A tryptophan near the start of the chain marks one edge of the binding site on WhiB, a transcriptional regulator from Actinomycetota and the target of this 92-residue minibinder.

Target sequence: MVDAWDWQYDGACRNLDTELFFHPEGERGSTRRRRAANAKAICANCPVIDQCREYALAAQEPYGIWGGMTEEERREEIRSKTRRVS

Starting binder: SSEEILRRLESILRRVNELIREVKRLRLSEEDLRHLERLAAMIRAFYEKVKKNGGEVDKKASFPFNVKALEIMKNKLERKVERRIREYRRRQ

In silico complex, binder last:
């Protein structure tokens, strides 16, 4: 429990501006896609990308780009799993 | 400083707990409640790390486990819950 998120200290986003990974309110279209692409590029080189992604999916985290996945991609992954189970 | 970080975390946590009470009182979304309770747990865990290890933990933490990220997540949930409260009151 105490160490559930200790992987963070190896993250490639360490010391980067946190706002790079959150969409401002109302962001849409090409600006939204650009932020996502920039964040994914950082995540692509992250040694703990899998841990970050797994945490966000398990938590059903609604906001931000985690482990190379956008808010939309995580919602779709969760919905896809729900549909298959039924 | 570590004292400033702790004060910010206390303020964020206080607000999250207020939102939890409102979601429960008005019987709003269980999804929102789940996210708020998880955020409160993250804040408490980070608060203890800062208390034990000082403010340098915040400088070394990645997204999403620093004070700024926790604050952004609180603000987003707050905005969503406040919208739901306004919608609830309109229906009354």
């Amino acid at each position: 429990m105490v160490d559930a998120w200790d992987w963070q200290y190896d993250g490639a986003c360490r010391n980067l501006d946190t706002e790079l990974f959150f969409h401002p309110e109302g962001e849409r279209g090409s600006t939204r896609r650009r932020r996502a692409a920039n964040a994914k590029a950082i995540c692509a080189n992250c040694p703990v990308i899998d841990q970050c992604r797994e945490y966000a999916l398990a938590a059903q985290e609604p906001y931000g780009i985690w482990g190379g996945m956008t808010e939309e991609e995580r919602r779709e992954e969760i919905r896809s799993k729900t549909r298959r189970v039924s | 400083s570590s004292e400033e970080i702790l004060r910010r975390l206390e303020s964020i946590l206080r607000r999250v707990n207020e939102l939890i009470r409102e979601v429960k009182r008005l019987r709003l979304s269980e999804e929102d409640l789940r996210h708020l309770e998880r955020l409160a747990a993250m804040i408490r865990a980070f608060y203890e790390k800062v208390k034990k290890n000082g403010g340098e933990v915040d400088k070394k933490a990645s997204f999403p486990f620093n004070v700024k990220a926790l604050e952004i997540m609180k603000n987003k949930l707050e905005r969503k819950v406040e919208r739901r409260i306004r919608e609830y009151r309109r229906r009354q």

All structures and binding effects here are computed, and none has been measured in the laboratory. Each design mutates the parent sequence, meaning the best binder so far, and only improvements are carried forward.

What does S62D/A69S do?

Prediction: The calculation disfavors it. In the binder's loop, Asp62 trades serine's hydrogen bond to the backbone of target Gln8 for backbone partners at Gly11 and Arg14. In helix 4, the more polar Ser69 loses most of alanine's contact with target Phe22. Either mutation could be responsible.

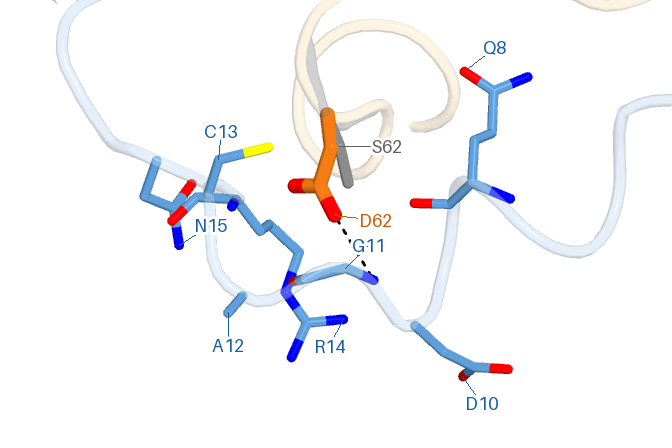
S62D near target Gln8, Gly11 and Arg14, with the old side chain gray, the new one orange and target residues blue. Each close-up shows one of several predicted models, with close polar atoms joined by dashes; the description keeps to bonds found in a majority of the models.

How does A45S fare in helix 2?

Prediction: Computed binding is about unchanged. Serine still rests against target Trp5 and adds a hydrogen bond to Asp3, but binder Phe46 leaves that tryptophan, perhaps offsetting the gain.

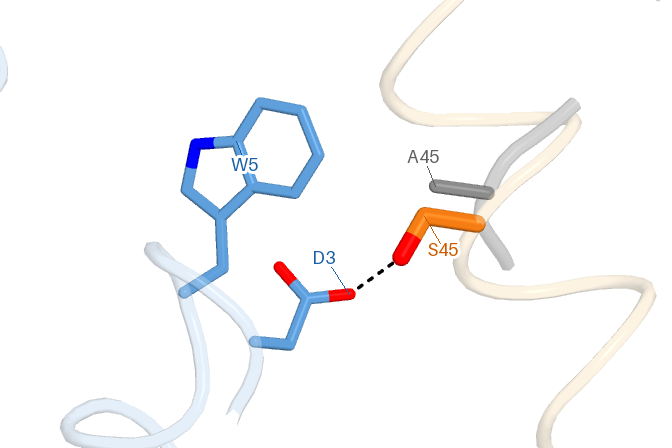
A45S beside target Asp3 and Trp5.

What about P64L in the loop?

Prediction: This is a better predicted binder and becomes the parent sequence. Proline touches only target Trp66, whereas leucine also reaches Trp5, Gln8 and Tyr55, and its backbone hydrogen-bonds to Gln8. A larger hydrophobic side chain and a backbone freed from proline's ring may both help.

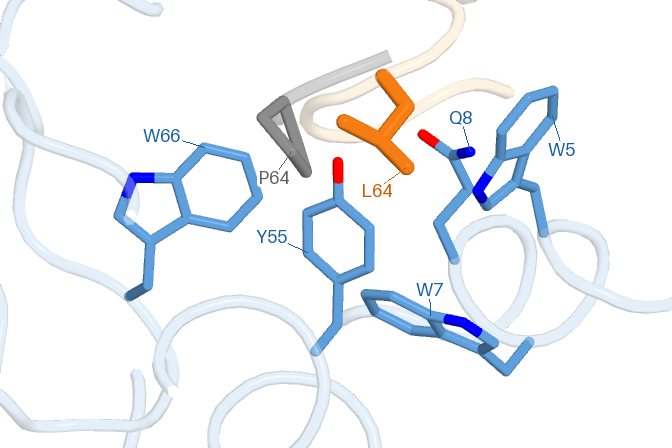
P64L among target Trp5, Gln8, Tyr55 and Trp66.

What follows from K49R/F63A?

Prediction: The pair is favored by the calculation, and both mutations join the parent sequence. In helix 2, Arg49 keeps lysine's salt bridge to target Asp6 and adds packing and a hydrogen bond with Tyr9. In the loop, Ala63 gives up target Phe22 and Trp66, and its backbone bonds to Thr18 instead of Gln8. Binder Leu64 now reaches target Phe21 and Phe22, possibly using the vacated space. Neither mutation can be credited alone.

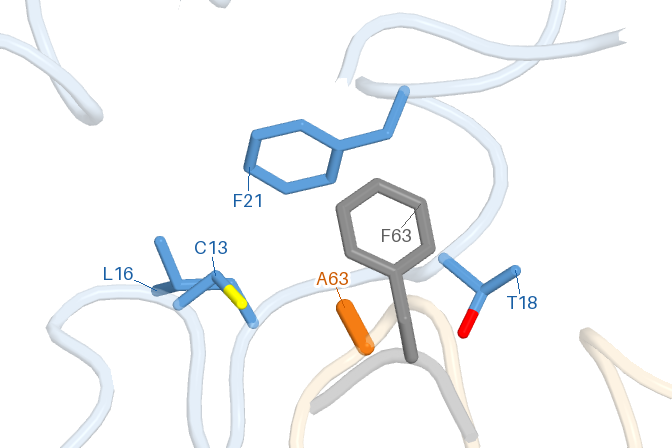
F63A near target Cys13, Thr18 and Phe21, with the old binder overlaid on the new pose.

How does F46D/K59H compare?

Prediction: It is a poorer predicted binder. Phe46 in helix 2 grazes target Tyr9, while aspartate finds no lasting partner. Position 59 in helix 3 moves from brushing target Asn15 to lying against Tyr9. The binder shifts, and its Arg49 loses the bonds to target Asp6 and Tyr9.

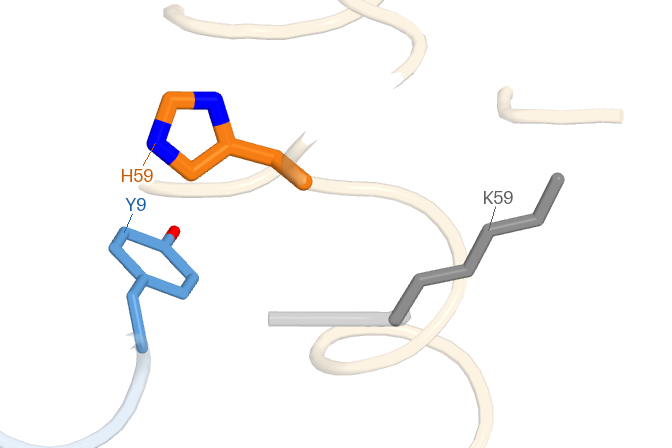
K59H beside target Tyr9, with the old binder overlaid on the new pose.

What happens with H35L/K60Q?

Prediction: The calculation strongly disfavors it. Leu35 in helix 2 meets target Pro62 as histidine does, while Gln60 in helix 3 loses lysine's faint contacts with target Tyr9 and Arg14. The binder repositions, breaking the hydrogen bonds from its Arg49 and Ser62 to target Tyr9 and Gln8.

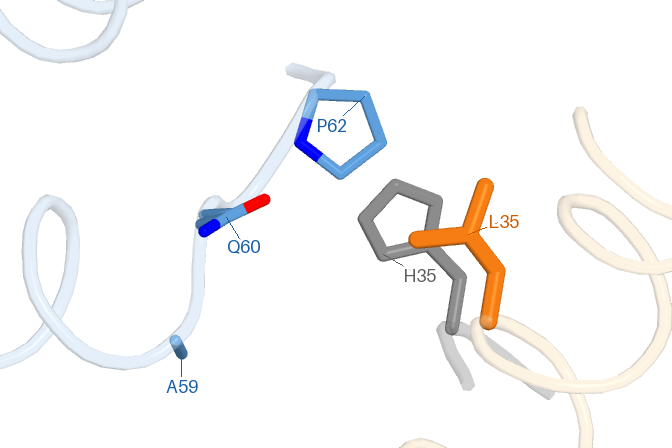
H35L near target Ala59, Gln60 and Pro62.

How does the loop respond to A63P?

Prediction: The calculation has no clear preference. Proline reproduces alanine's contacts with target Cys13, Thr18 and Phe21, including the backbone hydrogen bond to Thr18, suggesting that either compact residue fits.

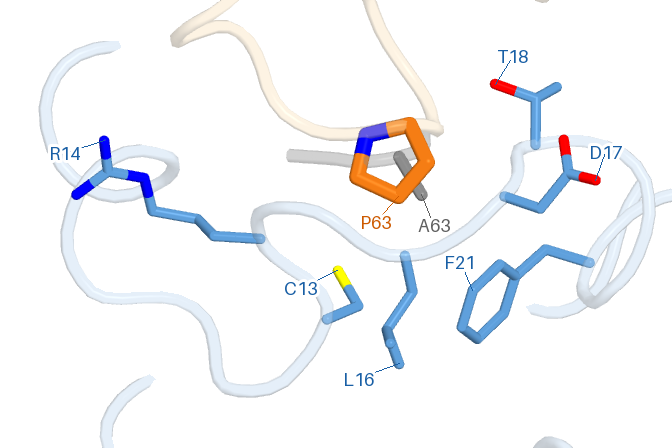
A63P among target Cys13, Thr18 and Phe21.

And S62N, one position earlier?

Prediction: This is a much poorer predicted binder. Serine nestles against target Gln8 and bonds to it through the backbone, but asparagine holds no stable contact. Binder Ala63 and Leu64 also lose target Phe21, so the larger residue may unsettle the loop.

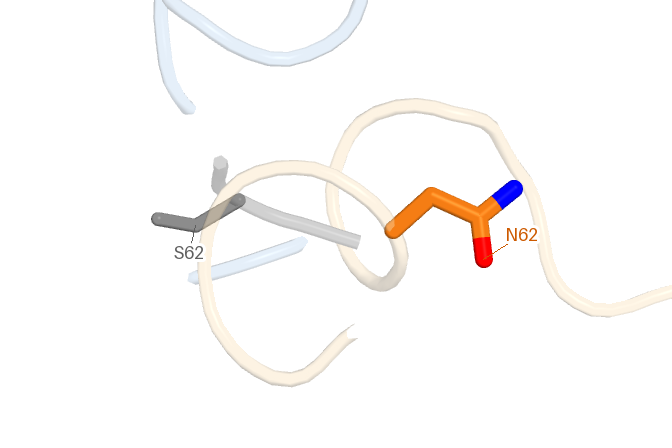
S62N, with the old binder overlaid on the new pose and no target residue close enough to draw.

What is the effect of H35S?

Prediction: It is strongly disfavored by the calculation. Histidine lies against target Pro62, and serine loses that contact. The ring probably supplies a packing surface that so short a side chain cannot.

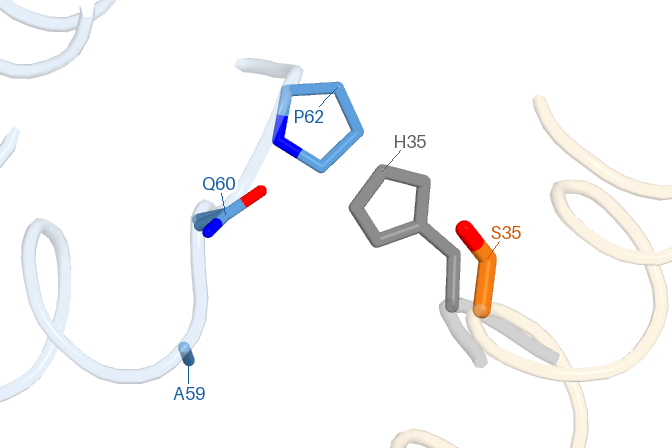
H35S near target Ala59, Gln60 and Pro62.

What does A63Y bring?

Prediction: Modeled binding is much poorer. Tyrosine extends beyond alanine's partners to target Phe22 and Trp66, and hydrogen-bonds to the backbone of Ile65 and Trp66. However, the backbone bond to target Thr18 disappears, and binder Leu64 loses target Phe21 and Phe22. The ring seems to compete with its neighbor for the same surface.

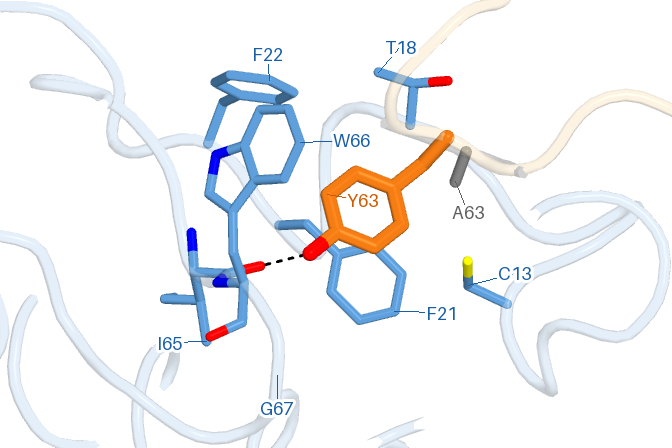
A63Y among target Phe21, Phe22, Ile65 and Trp66.

How does K68R fare in helix 4?

Prediction: It is roughly neutral in the calculation. Both positively charged residues touch target Thr18 and form a salt bridge with Glu19, so they appear interchangeable.

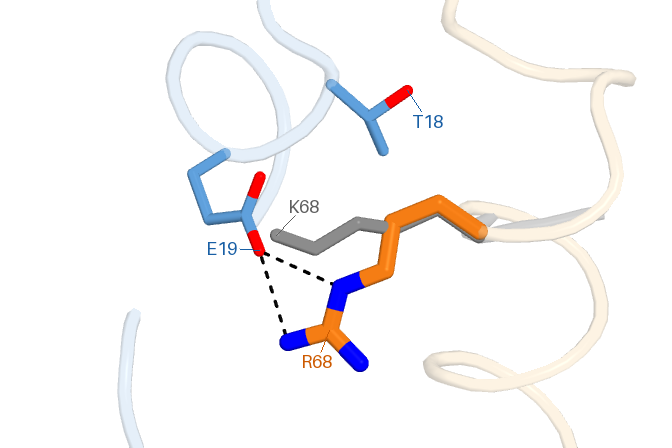
K68R beside target Thr18 and Glu19.

What comes of N66H/L77F?

Prediction: A far poorer predicted binder results. Loop residue 66 abandons its hydrogen bond with target Thr18 for contacts with Trp5 and Gln8, and the binder shifts. Phe77 in helix 4 keeps leucine's contact with target Tyr63 and adds Pro62. The lost loop anchor may matter, but the two effects cannot be separated.

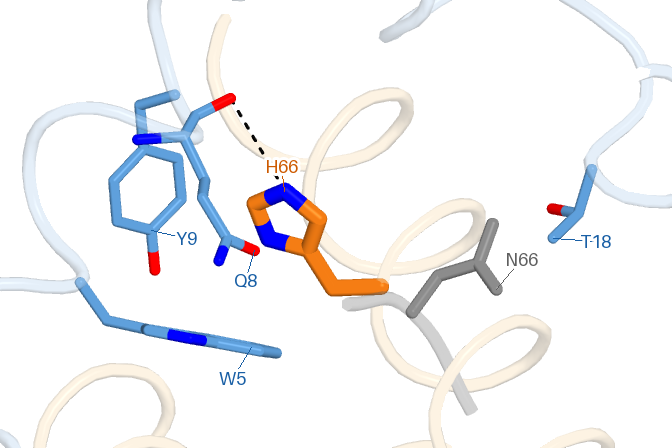
N66H near target Trp5, Gln8 and Thr18.

What about K68E/M73Y, both in helix 4?

Prediction: The calculation strongly disfavors the pair and cannot place the binder reliably, so the new contacts are unknown. In the parent sequence, Lys68 pairs with target Glu19, and Met73 lies against target Phe22 and Trp66. Charge repulsion and crowding by a rigid ring are plausible causes.

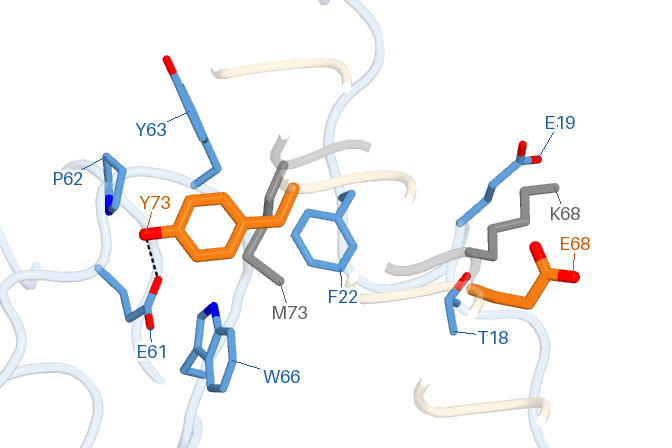
K68E/M73Y with target Glu19, Phe22 and Trp66.

How does K59R compare?

Prediction: It is a much poorer predicted binder despite keeping the charge. Lysine only brushes target Asn15, whereas arginine settles against Tyr9. The pose changes, and binder Arg49 and Ser62 lose their hydrogen bonds to target Tyr9 and Gln8, which may outweigh the new contact.

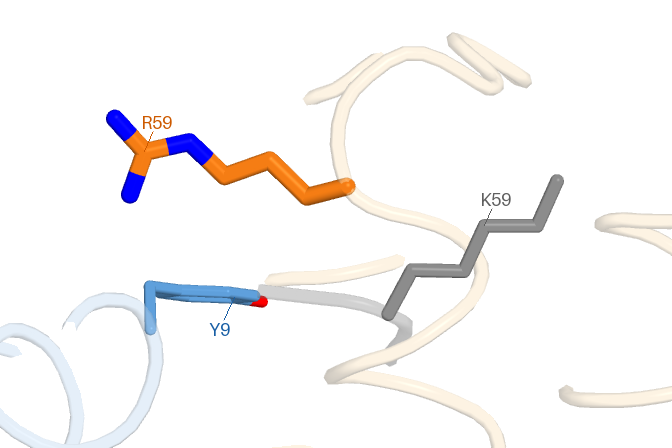
K59R beside target Tyr9, with the old binder overlaid on the new pose.

What does M42R/A63H do?

Prediction: This design is disfavored by the calculation. Arg42 in helix 2 retains methionine's contact with target Trp5, adding a hydrogen bond to Tyr55 and a salt bridge to Glu61. Binder His63 loses target Phe21 but bonds to the backbone of Cys13, Arg14 and Leu16. With so much gained, the contacts do not readily explain the result.

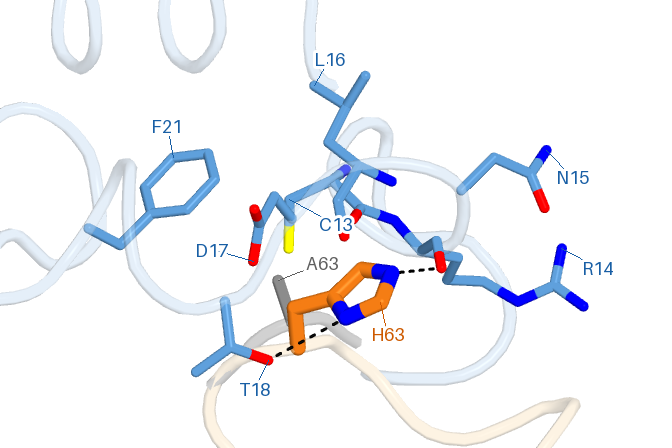
A63H near target Cys13, Arg14, Leu16 and Phe21.

What happens with K60I/S62K?

Prediction: Computed binding is far poorer. Ile60 loses lysine's light contacts, while Lys62 stretches across target Gln8, Tyr9 and Arg14 without serine's backbone hydrogen bond, and the binder moves. This fits a preference for serine at position 62, though either mutation may contribute.

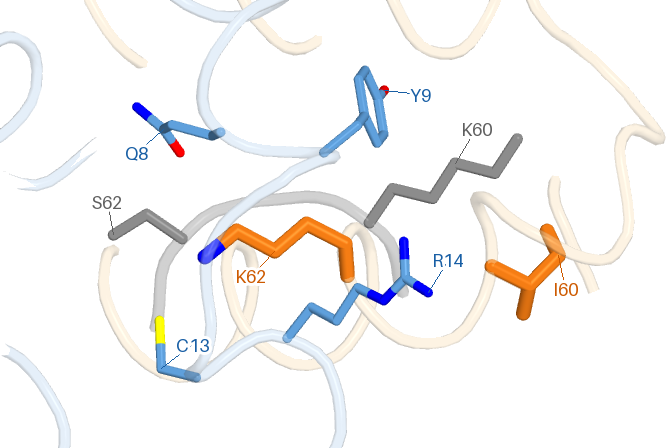
K60I/S62K near target Gln8, Tyr9 and Arg14, with the old binder overlaid on the new pose.

And A41M in helix 2?

Prediction: The calculation disfavors it heavily. Alanine scarcely reaches target Trp5, and methionine finds no stable partner. Binder Ala45 loses target Trp5, and the hydrogen bonds to target Tyr9 and Gln8 break, suggesting an indirect cost of the added bulk.

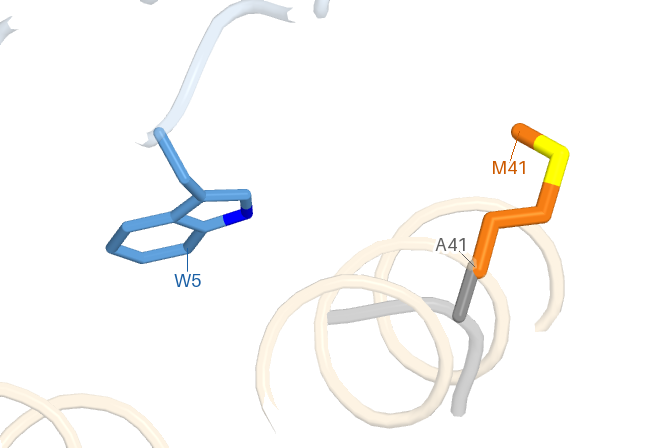
A41M beside target Trp5.

What follows from A45V/F46H?

Prediction: The calculation favors it, making this the parent sequence. Val45 rests on target Trp5 as alanine does, while His46 loses phenylalanine's marginal contact with target Tyr9. Valine may cover the tryptophan better, but the contacts neither explain the gain nor assign it to one mutation.

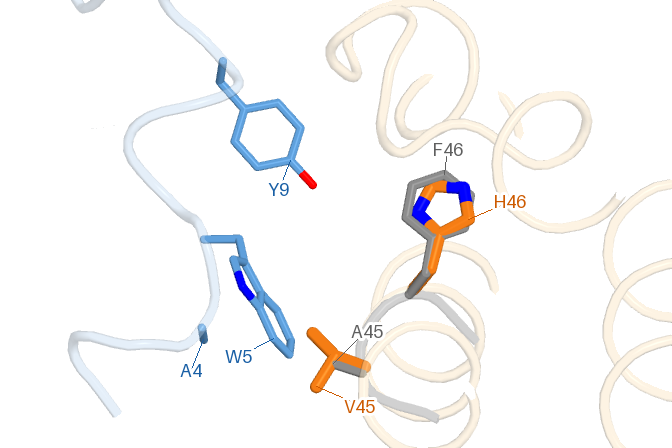
A45V/F46H near target Ala4, Trp5 and Tyr9.

How does V45S/V57F fare?

Prediction: It is a much poorer predicted binder. Ser45 still touches target Trp5, but Phe57 in helix 3 loses valine's contact with target Tyr9, and the binder shifts. Serine's earlier neutrality at position 45 casts suspicion on Phe57, although that comparison is with alanine in a different parent sequence.

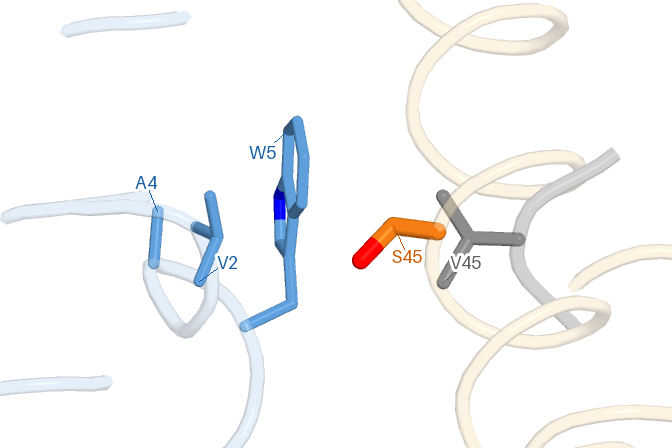
V45S near target Val2, Ala4 and Trp5.

Which design is best overall?

Prediction: A45V/F46H/K49R/F63A/P64L is a far better predicted binder than the start, with a confidently modeled interface.

Final binder: SSEEILRRLESILRRVNELIREVKRLRLSEEDLRHLERLAAMIRVHYERVKKNGGEVDKKASALFNVKALEIMKNKLERKVERRIREYRRRQ

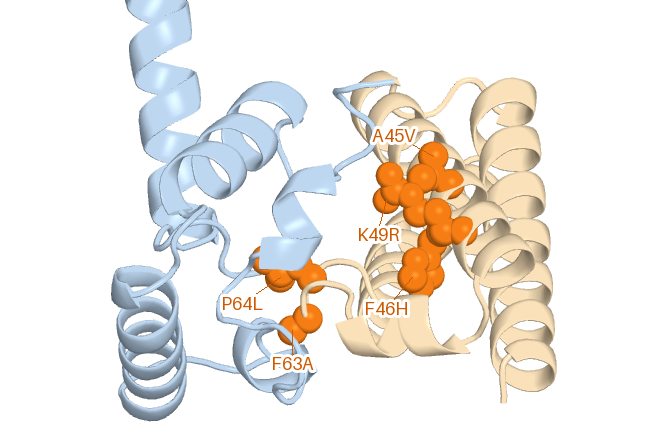
The final complex, with the target pale blue, the binder pale orange and side chains that differ from the start as orange spheres.

What does this target want from a binder?

The predictions favor a loop with serine at 62, compact alanine or proline at 63, and hydrophobic Leu64 and Phe65 covering the target's aromatic patch of Trp5, Trp7, Phe21, Phe22 and Trp66. Hydrogen bonds from the loop's backbone and Asn66 tie it to target Gln8 and Thr18.

In helices 2 and 3, the favored binder sets His35 against target Pro62, Met42 and Val45 against target Trp5, Arg49 against target Asp6 and Tyr9, and Val57 against that same tyrosine. Helix 4 offers nonpolar residues at 69, 72, 73 and 77 to target Phe22 and Tyr63, and positive charges at 68, 76 and 79 to target Glu19 and Glu25.

The predictions disfavor serine at binder position 35, methionine at 41, arginine at 59, asparagine at 62 and tyrosine at 63. A negative charge at 68 is also suspect. Added contacts seem a poor trade when they displace the loop or cost the hydrogen bonds to target Gln8, Tyr9 and Thr18.